The binder covered an exposed strand of methenyltetrahydrofolate cyclohydrolase from Emiliania huxleyi, along with the helix on one side of that strand and the loops on the other. All structures and binding effects described here were predicted, and none was measured.

Target sequence: TPEAVLQLLQQRGVALAGSHALVIGRSRIVGSPLAAALLAADATVSVAHSRTKGLASLCRSADVIVSCAGYPGLVRGAWVKDGAAVVSVG

Starting minibinder, 67 residues: PTLYIIEDGEWDIVIETEATGYDTERIVRIGRRQLRRVLAEGVEERADVTYTDEDGNELNITLIRRQ

This is the structural model for those sequences.
């Protein structure tokens, strides 16, 4: 659940407030609730999808990346900055 | 260090590593394989596994059943 994901992030020392959180996937069931939960935790949230241009740049700037669209291969290792957290849902 | 959290059914797979450059697909595959192994061994709630890849990079994997 979105709450469980946030709890795990916080337990592992991820500071959500003021962070840039990138959510990839906007489904009503997973992506949108998680984006809302991250926003409620005072993260700056970007939401990306299949039409997004510049996904690599968005990933490189993100402190937290959440992949919700069933595409774990969409996020390339070179795009993940040191110290980032990556969440794969679904 | 980089933190990965993977939802897999009733389980969360938490991976921490100093290594960089891992494609997320690879991390997910590793985590799911470790989960399947511990489930076959009868683990019900939590396991901690250290995985070392062929280049010597260590992944510290925590497998946690969601409540």
């Amino acid at each position: 659940t979105p709450e469980a994901v946030l709890q795990l992030l916080q337990q592992r020392g991820v500071a959500l407030a003021g962070s840039h959180a990138l959510v990839i996937g906007r489904s009503r069931i997973v992506g949108s609730p998680l984006a809302a939960a991250l926003l409620a935790a005072d993260a700056t949230v970007s939401v990306a999808h299949s039409r997004t241009k510049g996904l690599a740049s968005l990933c490189r700037s993100a402190d937290v990346i959440v992949s919700c669209a069933g595409y774990p291969g969409l996020v390339r290792g070179a795009w993940v900055k040191d110290g980032a957290a990556v969440v794969s849902v679904g | 260090p980089t933190l990965y959290i993977i939802e897999d059914g009733e389980w969360d797979i938490v991976i921490e590593t100093e290594a960089t450059g891992y494609d997320t697909e690879r991390i997910v595959r590793i985590g799911r394989r470790q989960l399947r192994r511990v489930l076959a061994e009868g683990v019900e709630e939590r396991a901690d596994v250290t995985y070392t890849d062929e280049d010597g990079n260590e992944l510290n994997i925590t497998l946690i059943r969601r409540q």

In the starting model, the binder's first strand paired with the target's through backbone hydrogen bonds to A84, V86 and S88. Its first two strands lay against the target helix bearing L8, L9 and R12, while binder residues 23 to 25 met the target loop from P72 to G77. Each step altered the parent, the best design so far, and replacements were carried forward only when a variant outperformed it.

## Step 1: L3Y and E7S

In the binder's first strand, L3 rested against target R12 and A85, while E7 contacted V5 and V89 and hydrogen-bonded to the backbone of T1. The variant underperformed the parent in silico by a wide margin. Strand pairing survived, but both positions lost their side-chain contacts, and binder E16 lost its salt bridge to R12. Tyrosine may have been too bulky and serine too short, although their effects could not be separated.

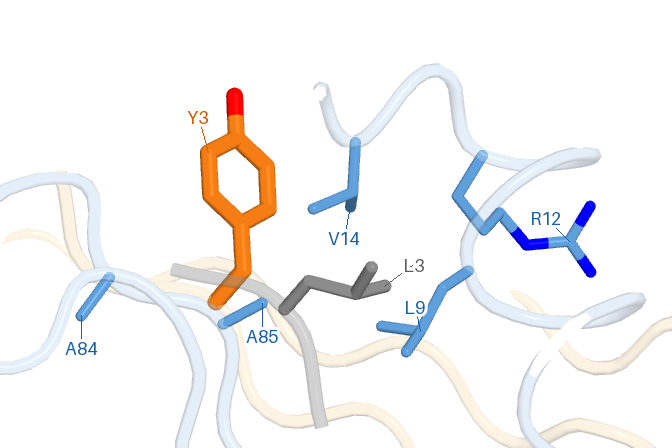
L3Y near target L9, R12 and A85, with the old side chain in gray, the new one in orange and target residues in blue. These views use one predicted model apiece and draw its polar contacts as dashes; the text follows the consensus of the predictions, so the two can differ.

## Step 2: E7P and D23R

Binder E7 also paired with the backbone of target S88, and D23, in a loop, lay against R76 and hydrogen-bonded to the G77 backbone. In silico, the variant underperformed severely, and no reliable binding arrangement emerged. Either replacement could have been responsible: proline lacks the amide hydrogen used in strand pairing, and arginine would bring a positive charge beside R76.

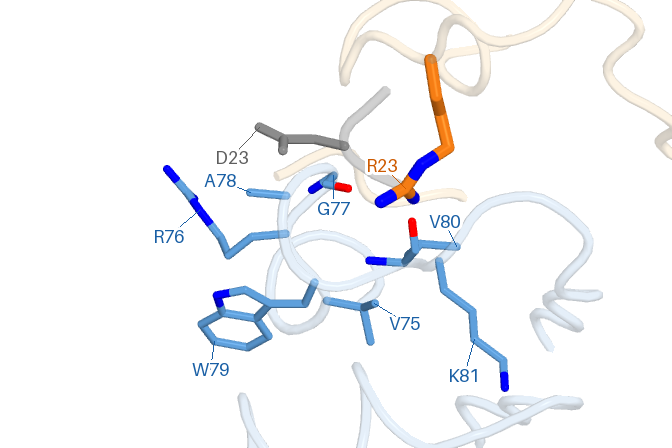
D23R, with the variant laid onto the parent's pose, near target R76 and G77.

## Step 3: Y4K and R66S

Y4, in the binder's first strand, covered target V86, whereas R66, near the C-terminus, had no stable target contact. This pair greatly underperformed in silico, and the binder could not be placed with confidence. Exchanging an aromatic ring for a charged group over a hydrophobic residue was the likelier cause, though it was not tested alone.

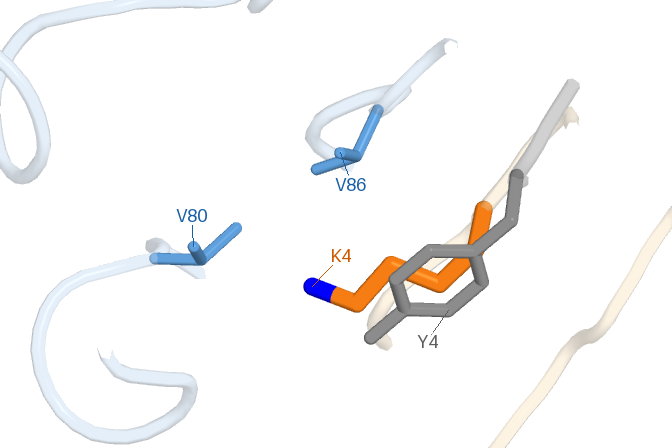
Y4K near target V80 and V86.

## Step 4: P1R

The binder's N-terminal P1 only grazed target D82, G83 and A84. With arginine there, the design matched the parent in silico. R1 hydrogen-bonded through its backbone to D82 and G83, while binder E25 lost contact with G73. New bonds at an exposed chain end probably offered little over bonds to water.

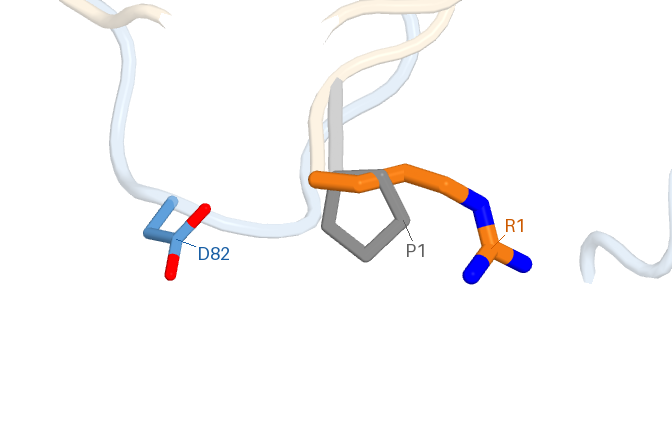
P1R near target D82.

## Step 5: I5Y and E25Q

Binder I5 sat in the pairing strand against target L8, L9 and V87, and E25, in the first helix, touched P72 and G73 and made a backbone hydrogen bond with P72. The variant heavily underperformed in silico. Y5 kept the strand pairing but lost L9, and Q25 retained only a marginal contact with the loop. A poor fit of the large, polar-tipped ring among aliphatic side chains was plausible, but E25Q may have contributed.

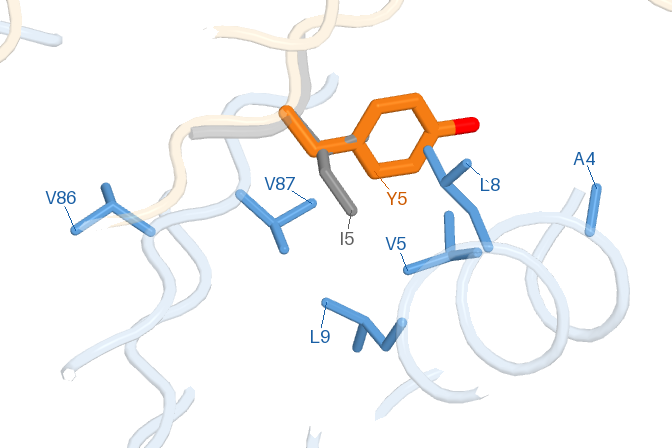
I5Y among target L8, L9, V86 and V87.

## Step 6: E41R

E41, in the binder's first helix, made no lasting contact with the target. Reversing its charge left performance essentially unchanged in silico. R41 also stayed clear of the target, which probably explained the tolerance.

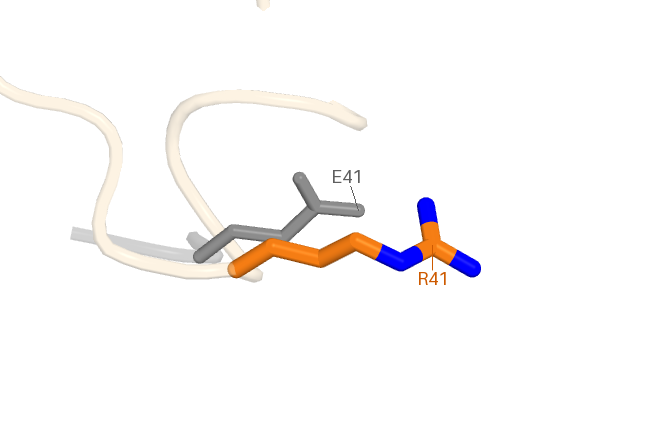
E41R, with no target residue close enough to be drawn.

## Step 7: T20D and Y22W

In the loop before the binder's first helix, T20 brushed target D82 and Y22 brushed G77. Together, the replacements underperformed in silico. D20 had no stable contact, and W22 remained peripheral. Nearby, binder T24 lost its contact with P72 and its backbone bond to V75, and E25 lost its backbone bond to P72. Repulsion from D82 or the larger ring may have displaced this segment.

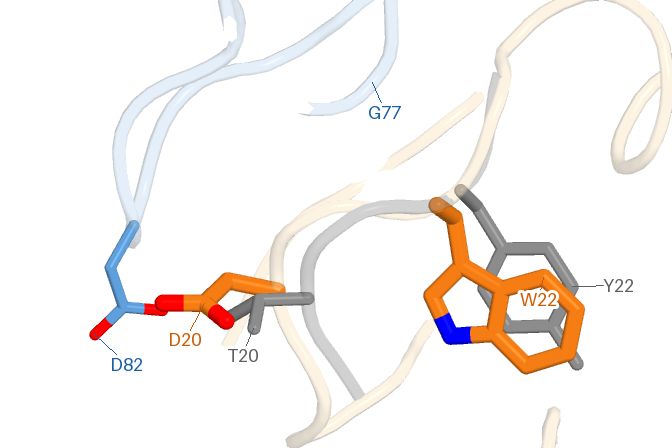
Y22W and T20D near target G77 and D82.

## Step 8: T2R and E7Y

At opposite ends of the binder's first strand, T2 lightly touched target V80 through A84, and E7 contacted T1, V5, S88 and V89. The variant was level with the parent in silico. R2 lay against V80 and hydrogen-bonded to its backbone, while Y7 preserved the glutamate's contacts and added A4 and a backbone bond to G90. Position 7 thus appeared not to require a negative charge, but the added contacts brought no net gain.

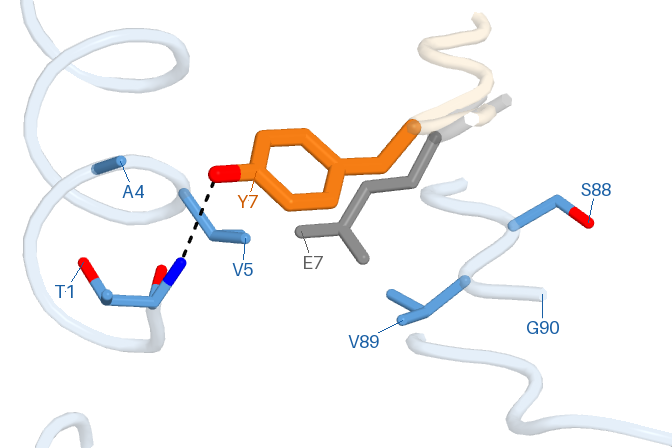
E7Y near target T1, A4, V5, V89 and G90.

## Step 9: R32Y

R32, in the binder's first helix, barely reached target G90. Its replacement neither outperformed nor underperformed in silico. Y32 had no stable target contact; elsewhere, binder E7 gained a backbone bond to G90 and I6 loosened from S88. Position 32 seemed too peripheral to matter much.

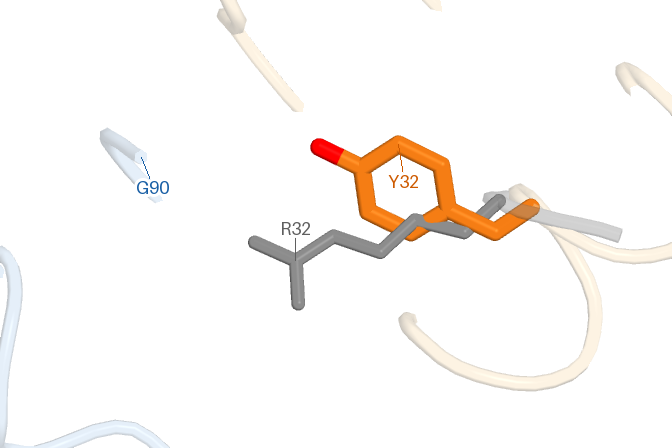
R32Y near target G90.

## Step 10: T2I

Binder T2 made only glancing contacts with the target loop from V80 to A84. Isoleucine at this position outperformed the parent in silico and was carried forward. I2 settled against V80, probably supplying a better hydrophobic partner while keeping the beta-branched shape that suits a strand. Arginine had also reached V80 without a gain, albeit alongside E7Y, suggesting that the kind of contact mattered.

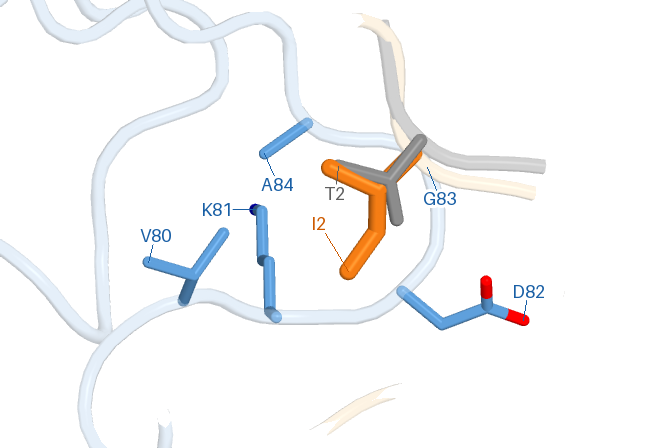
T2I beside the target loop from V80 to A84.

## Step 11: D12L and T24E

D12, in the binder's second strand, lay against target L8. T24, at the start of the first helix, touched P72 and made a backbone bond with V75. The variant outperformed in silico and became the parent, retaining both replacements.

L12 gave L8 a nonpolar neighbor, binder V14 also reached L8, and E16 closed against R12. E24 kept the threonine's contacts, extended along V75 and S88, and hydrogen-bonded to S67, S88 and the V75 backbone. Better hydrophobic cover and a better-filled site were both plausible reasons, and this step could not distinguish them.

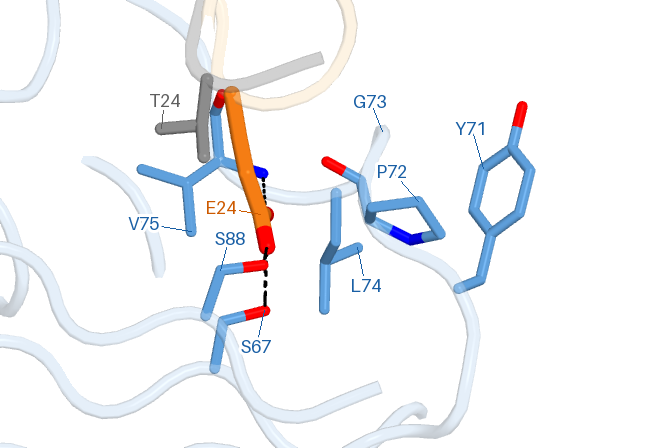
T24E among target S67, P72, V75 and S88.

## Step 12: P1R and E24V

In the new parent, binder P1 made a backbone bond with target G83, and E24 reached S67, P72, V75 and S88. This combination performed on a par with the parent in silico. R1 added hydrogen bonds to D82 and the R12 backbone. V24 lost the serine bonds but kept the backbone bond to V75 and nestled against V75 and V86. Hydrophobic contact may have substituted for the polar bonds, although compensation by R1 could not be excluded.

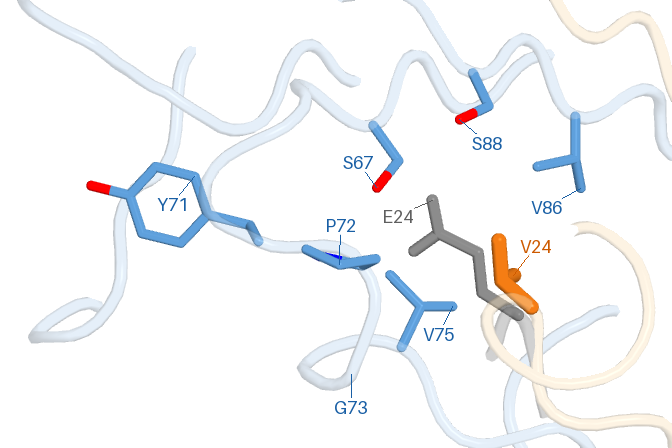
E24V near target S67, P72, V75, V86 and S88.

## Step 13: E25R

Binder E25 held target P72 through a backbone hydrogen bond. Arginine made no appreciable difference in silico. R25 only skimmed P72 and G73, and binder V14 lost contact with R12. The bond at position 25 was apparently dispensable in this parent, which pointed tentatively to I5Y as the larger problem in step 5.

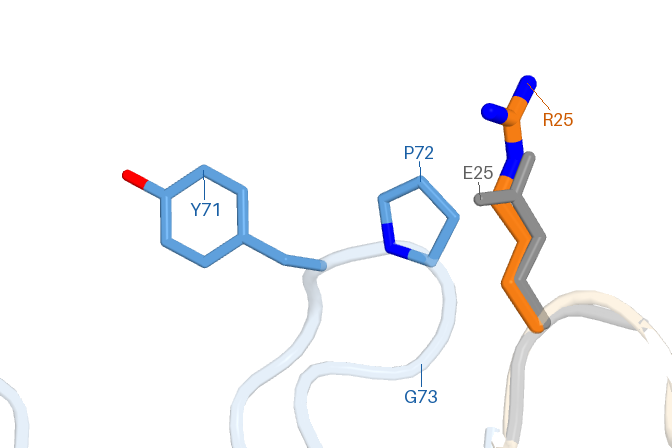
E25R near target Y71, P72 and G73.

## Step 14: I6V and Y51V

I6, in the binder's first strand, now scarcely touched target S88, and Y51, in the third strand, had no stable target contact. The variant tied with the parent in silico. Neither valine changed those contacts, consistent with both side chains contributing little to the interface.

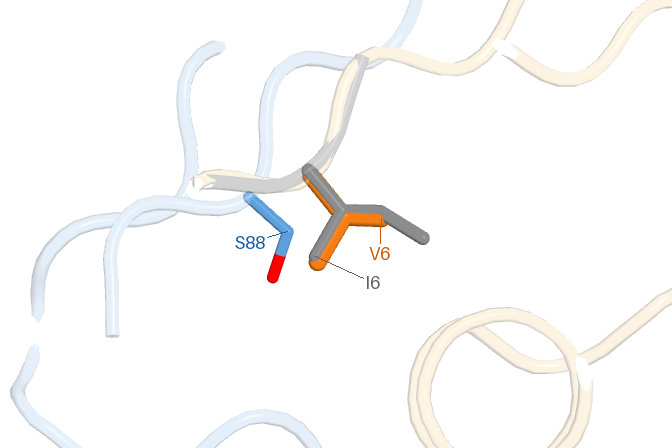
I6V near target S88.

## Step 15: E24A

The side chain of binder E24 spanned target P72, V75 and S88, with hydrogen bonds to both S67 and S88. Shortened to alanine, it underperformed in silico. A24 still touched P72 and V75 and kept its backbone bond, but lost the side-chain hydrogen bonds and the contact with S88. Elsewhere, binder E25 gained contact with P72, V14 left R12, and E18 approached the like-charged D82. Alanine probably filled too little of the site, offering neither glutamate's bonds nor valine's reach to V86.

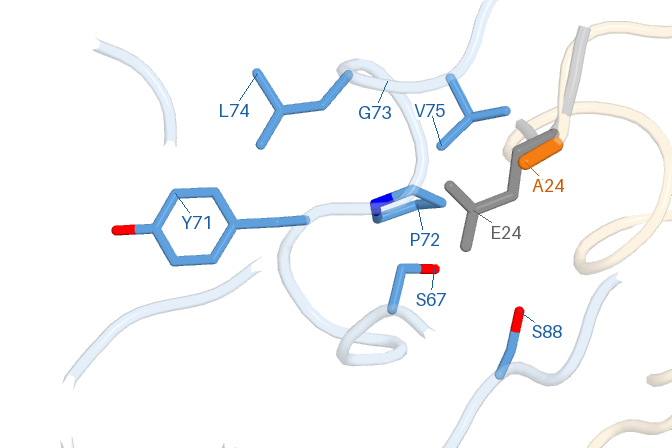
E24A near target S67, P72, V75 and S88.

## Step 16: I5L and E24K

Binder I5 lay against target L8 and L9 while pairing with V86 and S88, and E24 hydrogen-bonded to S67 and S88. The variant underperformed drastically in silico and yielded no dependable model of the complex. Leucine lacks isoleucine's beta branch, and lysine cannot accept hydrogen bonds as a carboxylate does. Either change, or both, could have disrupted the interface.

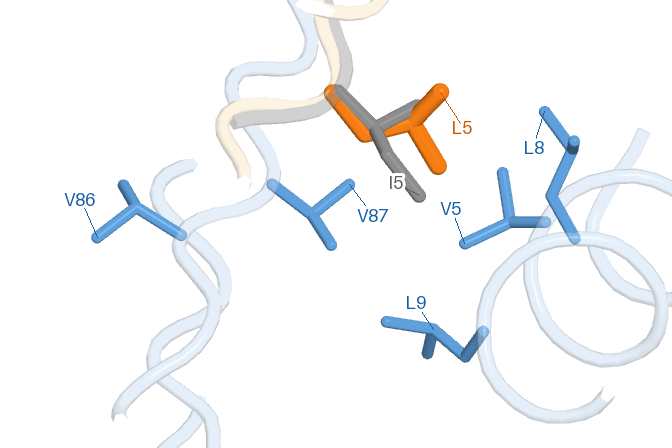
I5L, with the variant laid onto the parent's pose, near target V5, L8, L9 and V87.

## Step 17: I6V and R66N

Binder I6 was in slight contact with target S88, and R66 in this parent hydrogen-bonded to T1. In silico, variant and parent were comparable. V6 remained marginal, N66 preserved the bond to T1, and binder E7 gained one to the T1 backbone. A neutral polar side chain seemed sufficient at position 66.

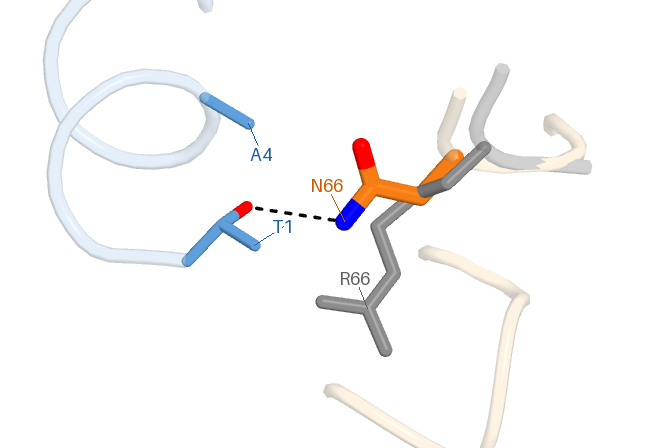
R66N near target T1 and A4.

## What the predictions favored

The best design was the one from step 11, carrying T2I, D12L and T24E. It far outperformed the starting design in silico, and its interface was predicted with confidence.

Final sequence: PILYIIEDGEWLIVIETEATGYDEERIVRIGRRQLRRVLAEGVEERADVTYTDEDGNELNITLIRRQ

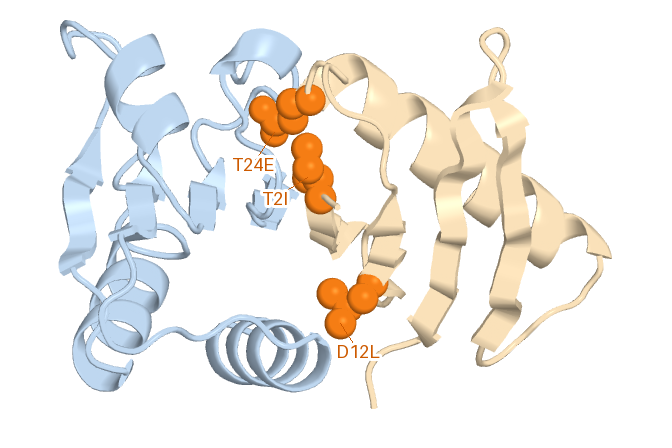
The final complex, with the target in pale blue, the binder in pale orange and side chains that differ from the start as orange spheres.

The predictions favored a binder strand paired with target A84, V86 and S88 through positions 3, 5 and 7, and lined with hydrophobic side chains: I2 on V80, L3 on R12 and A85, Y4 on V86, and I5 on L8 and L9. Position 7 accommodated glutamate or tyrosine, both long enough to reach T1 and V89. In the second strand, L12 and V14 covered L8, although the benefit of L12 was never isolated.

Acidic E16 and D23 formed modelled salt bridges with target R12 and R76. Position 24 favored a side chain that engaged the site beside V75, either glutamate bonding to S67 and S88 or, less certainly, valine reaching V86. Binder positions 1, 6, 25, 32, 41 and 51 tolerated replacement without gain.

The clearest replacement to avoid was alanine at position 24. The predictions also disfavored tyrosine at 3, lysine at 4 or 24, tyrosine or leucine at 5, serine or proline at 7, arginine at 23, and T20D with Y22W, though each of these was seen only as part of a pair.